# Designing a nanobody against a DUF5062 protein

The target is a DUF5062 domain-containing protein from Gammaproteobacteria.

Target sequence: MKKIKHEAQLLKKALQIGEQYARKRGFATFDEGTSNKVKIECIYRLLVEDKVLVPLAVDKEDGPNMKHKLVLWIHKQLPEGHPLLQD

Starting nanobody, numbered sequentially along the chain: QVQLQESGGGLVAAGGSLRLSCAASGNIGFILSMGWYRQAPGKERELVASITFYGKTDYADSVKGRFTISRDNAKNTVYLAMASLKPEDTAVYYCAALVFPRAVPGVDDSGVTTYWGQGTQVTVSS

Predicted starting complex, target first:
């Protein structure tokens, strides 16, 4: 699997945008103590339910793969020339 | 905002079987996992079994091979099939759910939260 540059910053952005998406869809706000693992699962499931993401195969549905899906989701949405898409 | 309703408890002879049910209702959103805990008099509450939305299960060593957890995601319901019951299984059994709830206007915004049922008594006699 190819590494994506700025993966940590892309994940941070994905969780920020994903939480805003969840709020617009009527979900509660994440507390400060909510782990990234839990946030990733919540956002992943919501995006799959809304058909924004194609679900992982059942045997691949784990924390690292859900994280990677969110990173790719944000990577594809950033406008051309965005700093997180640059080397 | 989320209510858990347990059923299926009762008195059963040693070696017998019971099936517990727990249905979630209310302002659910997503249920991330559900499970069963139990508490016997004078003891701490302990995990019996849990199951994630995607079906991964976890069992206490004391119940492995005798108890089976399952779920019906469409009904937001979890089940515990208990077989080969022993007197030491006597306890109040509590349903628990880890939930990402929908926001409720005027209610404190809790985020991802564990909700608990009121408990159902299981008594195993010899």
């Amino acid at each position: 699997m190819k590494k994506i540059k700025h993966e940590a910053q892309l994940l941070k952005k994905a969780l920020q945008i994903g939480e805003q998406y969840a709020r617009k869809r009527g979900f509660a706000t994440f507390d400060e103590g909510t782990s990234n693992k839990v946030k990733i699962e919540c956002i992943y499931r919501l995006l799959v339910e809304d058909k924004v993401l194609v679900p992982l195969a059942v045997d691949k549905e784990d924390g690292p793969n859900m994280k990677h899906k969110l990173v790719l989701w944000i990577h594809k949405q950033l406008p051309e020339g965005h700093p997180l898409l640059q080397d | 905002q989320v209510q858990l309703q347990e059923s299926g408890g009762g008195l059963v002879a040693a070696g017998g079987s019971l099936r517990l049910s727990c249905a979630a209702s209310g302002n659910i959103g997503f249920i991330l996992s559900m499970g069963w805990y139990r508490q016997a008099p004078g003891k701490e509450r302990e995990l019996v079994a849990s199951i994630t939305f995607y079906g991964k299960t976890d069992y206490a060593d004391s119940v492995k091979g005798r108890f089976t957890i399952s779920r019906d995601n469409a009904k937001n319901t979890v089940y515990l099939a208990m077989a080969s019951l022993k007197p030491e299984d006597t306890a109040v059994y509590y349903c628990a759910a880890l939930v990402f709830p929908r926001a409720v206007p005027g209610v404190d915004d809790s985020g991802v939260t564990t909700y608990w049922g009121q408990g159902t008594q299981v008594t195993v006699s010899s």

Every structure and outcome here is computed, not measured.

## 1. F100R

The binder's F100, in CDR3, rests against target F27, F30 and C42. Does the F100R variant gain or lose affinity?

It loses a great deal of predicted affinity and has no reliable pose. A charged side chain probably fits poorly in this nonpolar patch. The starting design stays.

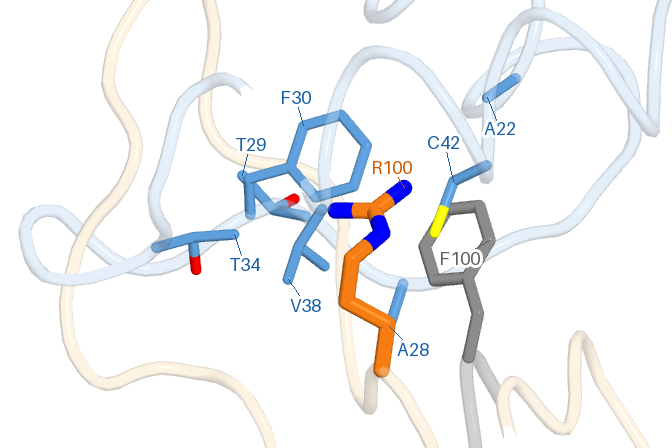
F100R laid onto the earlier pose, with the old side chain gray, the new one orange, and target residues including F30 and C42 blue. Each close-up shows one of several predicted models, with close polar atoms joined by dashes; the text follows the consensus of the predictions, so the two can differ.

## 2. F100V

In which direction does F100V, replacing the same ring beside target F27, F30 and C42, push binding?

Steeply downward in the prediction, with no dependable pose. Valine is nonpolar but probably too short to fill the space, so the binder keeps F100.

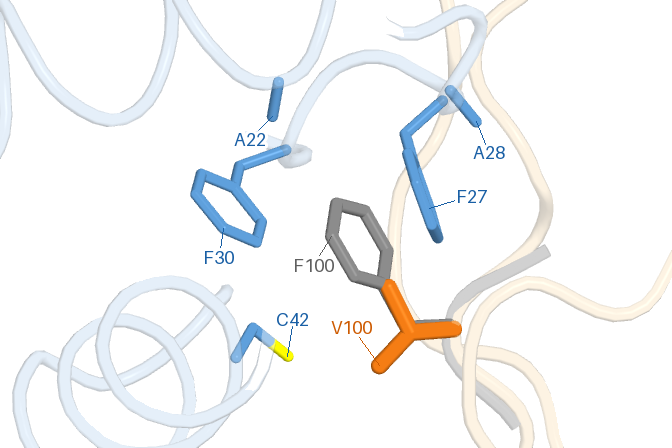
F100V laid onto the earlier pose, near target F27, F30 and C42.

## 3. L32P+F53Y

Binder L32, in CDR1, touches target E41 and C42, while binder F53, in CDR2, meets target R45. What does L32P+F53Y do to binding?

It weakens predicted binding, leaves the pose uncertain and is dropped. Proline may distort CDR1, but either substitution could be responsible.

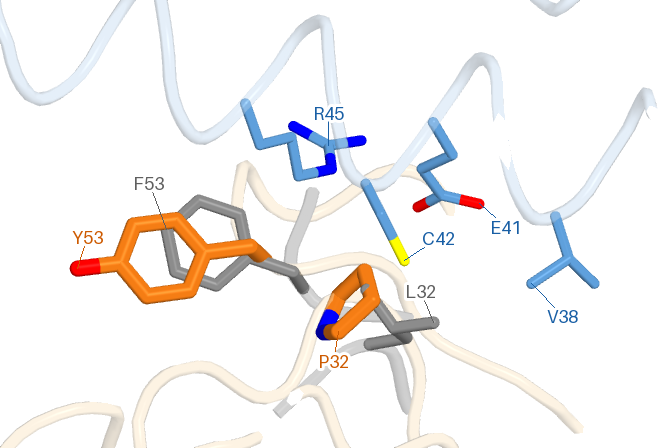
L32P+F53Y with target E41, C42 and R45.

## 4. F30I

The binder's own F30, in CDR1, lies against target F27, R45, L46 and E49. Is binding lost with F30I?

No, predicted binding rises greatly, making this the best design so far. Binder I30 keeps those partners except E49, and binder Y54 gains contacts with target E41, R45 and M66. The smaller nonpolar side chain may let the neighboring loop settle closer.

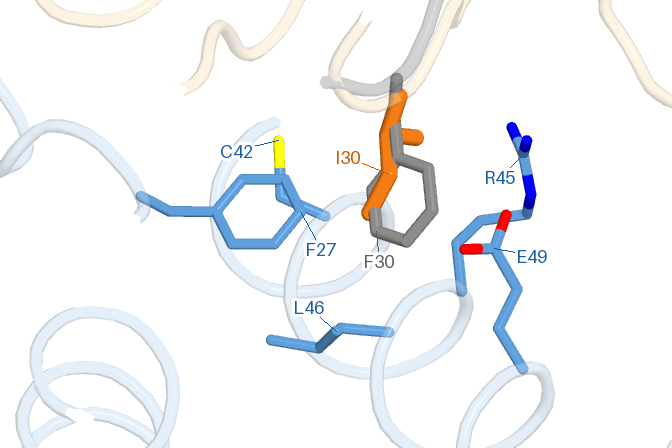
F30I with target F27, R45, L46 and E49.

## 5. R102Y

Binder R102, in CDR3, touches target F27 and hydrogen-bonds to the backbone of target R25, despite their like charges. Does R102Y damage binding?

It does: modelled binding suffers badly, and no clear pose emerges. Losing arginine's flexible reach and hydrogen bond may outweigh any relief from repulsion. The binder keeps R102.

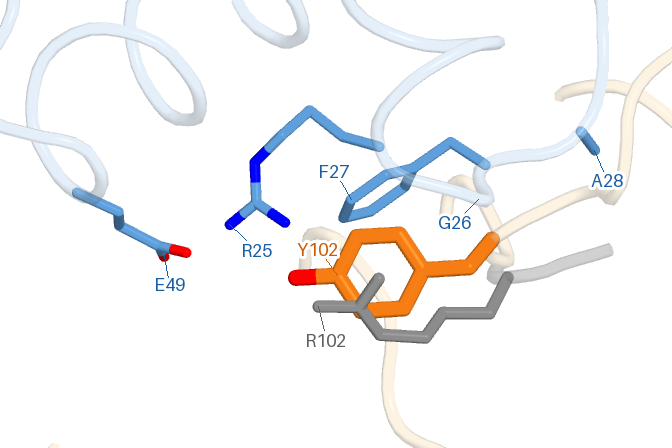
R102Y laid onto the earlier pose, near target R25, G26 and F27.

## 6. F100I+P101V

Binder F100 now contacts target A22, F27, F30 and C42. Its neighbor P101 touches target A28 and shares a backbone hydrogen bond with it. Does the F100I+P101V variant hold on as well as before?

No, it is predicted to hold far less well and is discarded. Its placement is unresolved. Losing the ring is a plausible cause, given F100V, though the new valine may contribute.

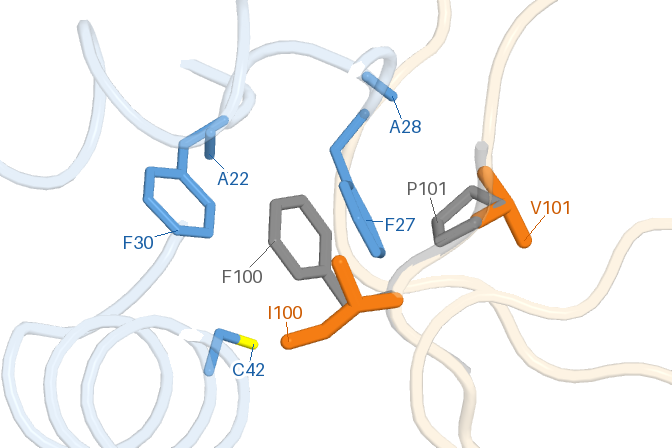
F100I+P101V laid onto the earlier pose, near target F27, A28 and F30.

## 7. P101Y

P101Y replaces only the proline facing target A28. Does this variant gain or lose affinity?

Computed affinity falls sharply, so the proline stays. There is no trustworthy pose, but a bulky ring may crowd the place where the two backbones pair.

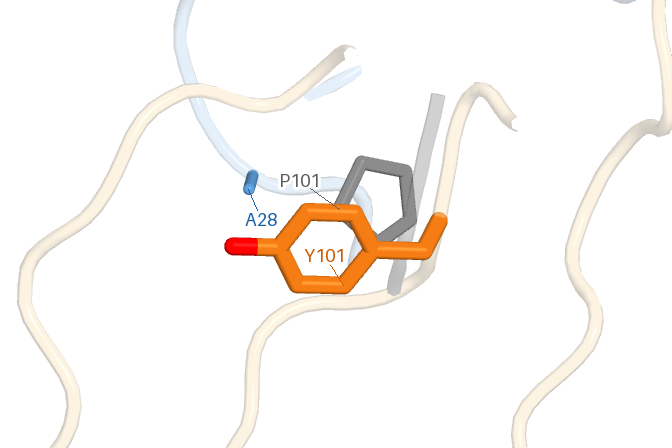
P101Y with target A28.

## 8. P101N

In which direction does P101N, at the same proline beside target A28, push binding?

Upward in the prediction, and this becomes the best design so far. Binder N101 keeps the backbone hydrogen bond without the packing. Binder L32 reaches target R45, binder T52 hydrogen-bonds to target E61, and binder Y54 trades target E41 and M66 for P55. A compact, less constrained residue may let the interface readjust.

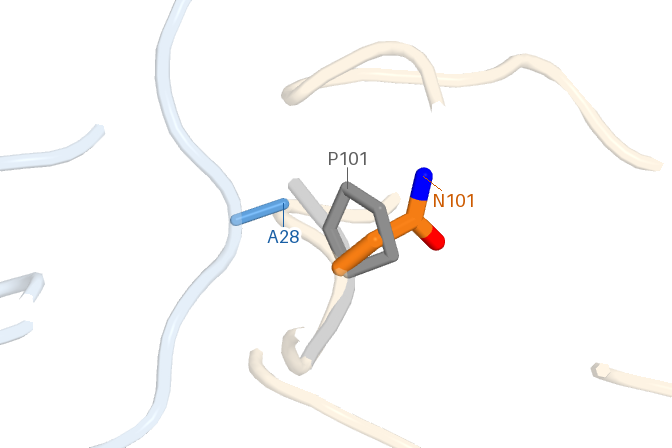
P101N with target A28.

## 9. N101M+R102L

Binder N101 pairs with the backbone of target A28, while binder R102 now only grazes target R25 through A28. What does N101M+R102L do to binding?

It greatly weakens predicted binding, gives no convincing pose and is set aside. Two nonpolar replacements may change the loop's shape, but their effects cannot be separated.

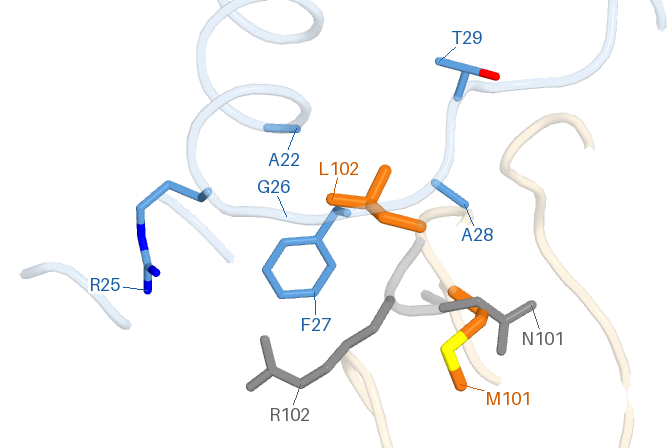
N101M+R102L laid onto the earlier pose, near target R25 through T29.

## 10. G111A

Binder G111, in CDR3, shares a backbone hydrogen bond with target T29. Is binding lost with G111A?

No, predicted binding is roughly preserved. Binder A111 touches target A28 and F30, but the hydrogen bond disappears, as does binder V112's contact with target F30. Gains and losses seem to cancel, and the glycine stays.

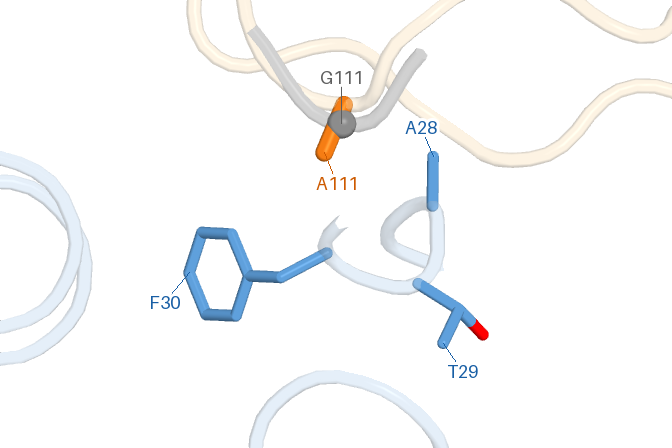
G111A with target A28, T29 and F30.

## 11. G29S

Binder G29, in CDR1, just brushes target F27. Does G29S damage binding?

It does: computed binding suffers, so the glycine is retained. Serine makes the same faint contact, which leaves the decline unexplained. The loop may need glycine's backbone freedom.

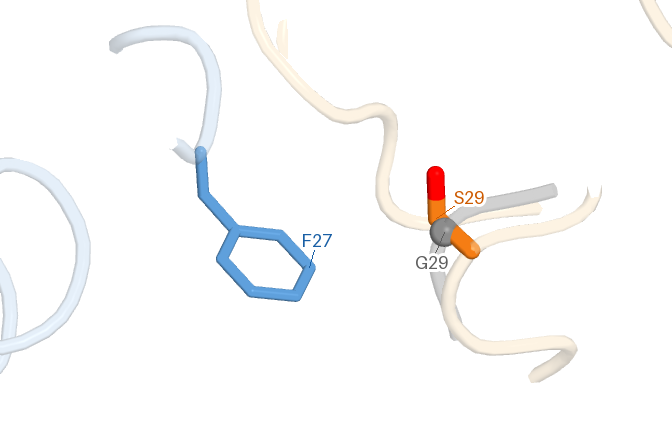
G29S with target F27.

## 12. F53L+F100Y

Binder F53 leans on target R45, and binder F100 on target A22, F27, F30 and C42. Does the F53L+F100Y variant hold on as well as before?

No, its predicted grip is far weaker, and it is dropped. Binder L53 still meets target R45, but binder Y100 misses target A22. Binder I31 loses its backbone hydrogen bond to target R45, and binder Y54 leaves target P55. The added hydroxyl may suit the nonpolar patch poorly, although neither substitution is tested alone.

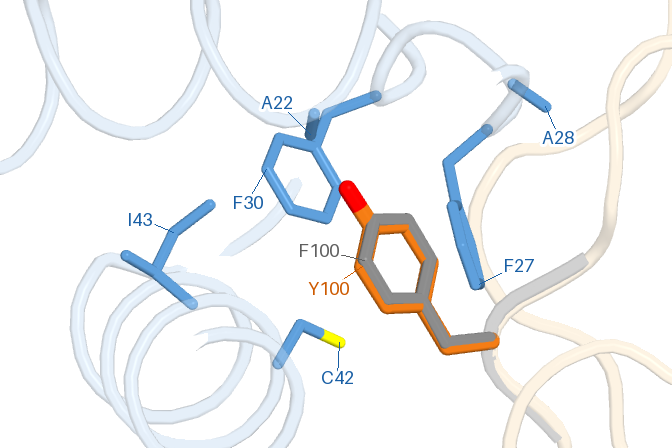
F100Y with target A22, F27, F30 and C42.

## 13. F100M+N101T

F100M+N101T replaces that same ring at binder position 100 and the asparagine paired with target A28. Does the variant gain or lose affinity?

It loses much of its modelled affinity and is not kept. Binder T101 preserves the backbone bond, but binder M100 misses target A22. Hydrogen bonds from binder T52 and K56 to target E61 vanish, along with binder Y54's contact with target P55. Together, the substitutions may shift how CDR2 sits.

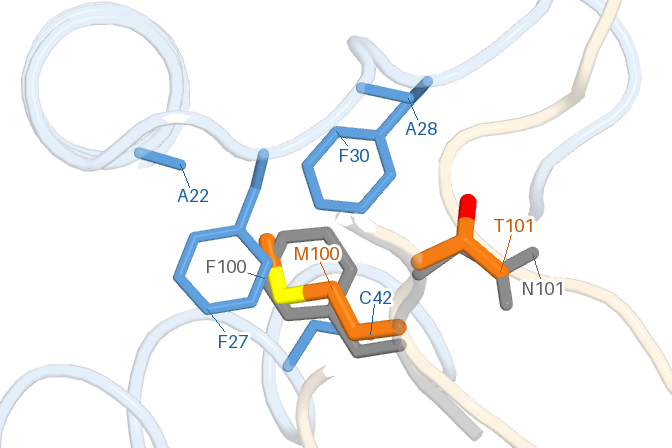
F100M+N101T with target A22, F27, A28, F30 and C42.

## 14. L32R

Binder L32 nestles against target E41, C42 and R45. In which direction does L32R push binding?

Far downward in the prediction, with no settled pose, so the leucine remains. Arginine could pair with target E41, but crowding and repulsion from target R45 may dominate.

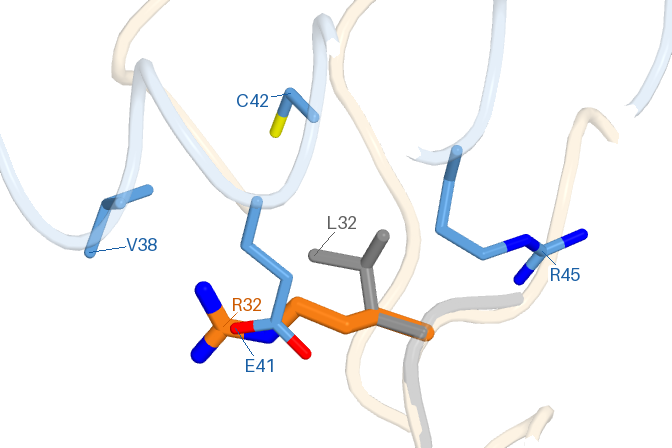
L32R laid onto the earlier pose, near target E41, C42 and R45.

## 15. I30Q+Y54E

Binder I30 touches target F27, R45 and L46, while binder Y54, in CDR2, spans target R45, V48, P55 and E61. What does I30Q+Y54E do to binding?

It severely weakens predicted binding and is rejected. The pose is uncertain, but the pair probably sacrifices nonpolar packing and brings a like charge near target E61.

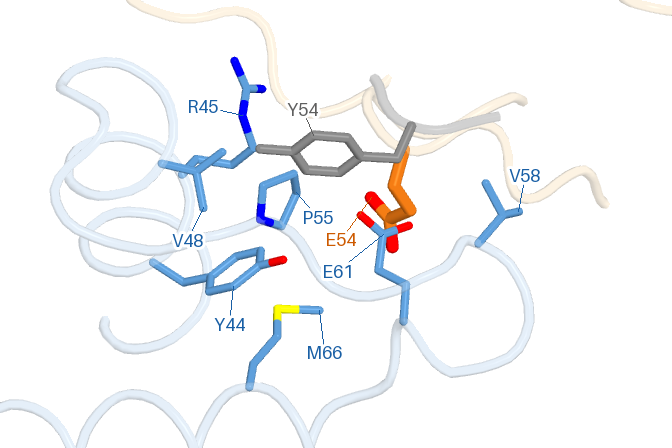
Y54E laid onto the earlier pose, near target R45, V48, P55 and E61.

## 16. D108P+D109V

In the binder's CDR3, D108 has no lasting target contact, and D109 only skims target D31. Is binding lost with D108P+D109V?

No, predicted binding improves, giving a new best design so far. Binder V109 rests on target A28, while binder P108 makes no consistent contact. New packing, less negative charge near target D31 and a stiffer loop could each contribute.

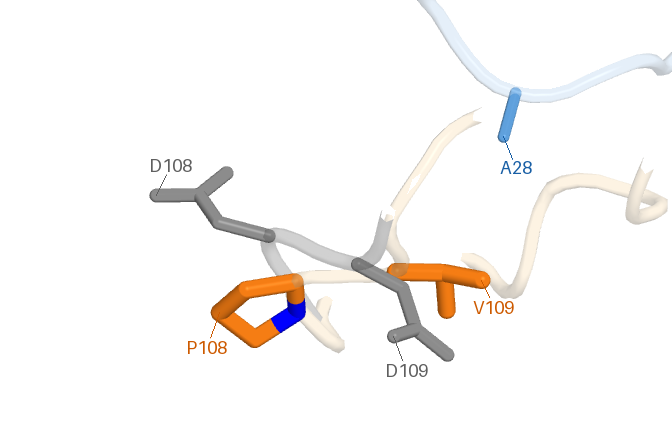
D108P+D109V with target A28.

## 17. K56Q

Binder K56, in CDR2, lightly touches target E61. Does K56Q damage binding?

It doesn't: predicted binding is about the same, and the lysine stays. Binder Q56 only grazes target V58 and E61, suggesting that the positive charge matters little here.

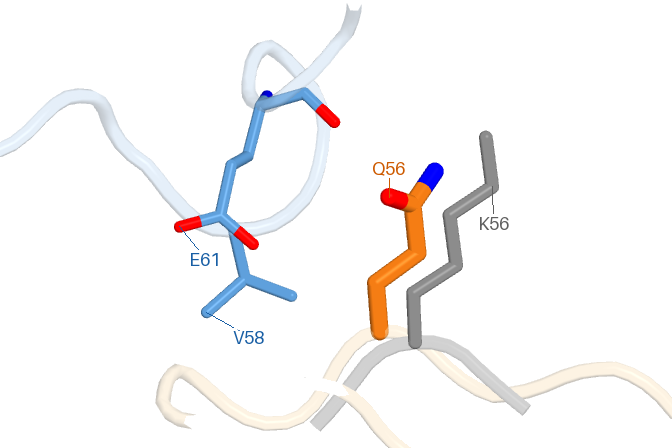
K56Q with target V58 and E61.

## What the predictions favor

The best design overall carries F30I+P101N+D108P+D109V. It is predicted to bind far better than the start, with a confidently modelled interface.

Final sequence: QVQLQESGGGLVAAGGSLRLSCAASGNIGIILSMGWYRQAPGKERELVASITFYGKTDYADSVKGRFTISRDNAKNTVYLAMASLKPEDTAVYYCAALVFNRAVPGVPVSGVTTYWGQGTQVTVSS

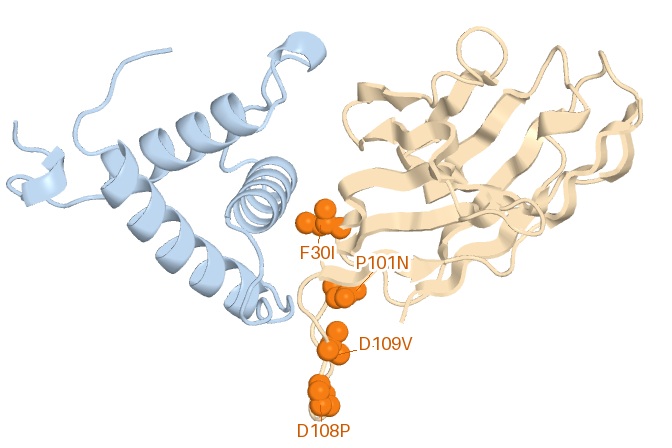
The final complex, with the target pale blue, the binder pale orange and side chains that differ from the start as orange spheres.

The predictions favor a nonpolar core of well-fitted side chains. Binder F100 covers target A22, F27, F30, C42 and L46, and every variant replacing it fares far worse. Isoleucine is preferred to phenylalanine at binder position 30, while binder L32, F53 and Y54 gather around target R45. Binder V109 and V112 add packing on target A28, F30 and V38.

Backbone pairing also carries the modelled interface: binder N101, A103 and G111 meet target A28, G26 and T29, respectively, although G111 tolerates alanine. Further hydrogen bonds link binder I31 to target R45 and binder S110 to target D31.

Around these contacts, the predictions favor a binder with glycine at 29, compact asparagine at 101, arginine at 102, and proline plus valine over two aspartates at 108 and 109. They argue against arginine at 32 or 100, tyrosine at 101 or 102, and the polar pair I30Q+Y54E.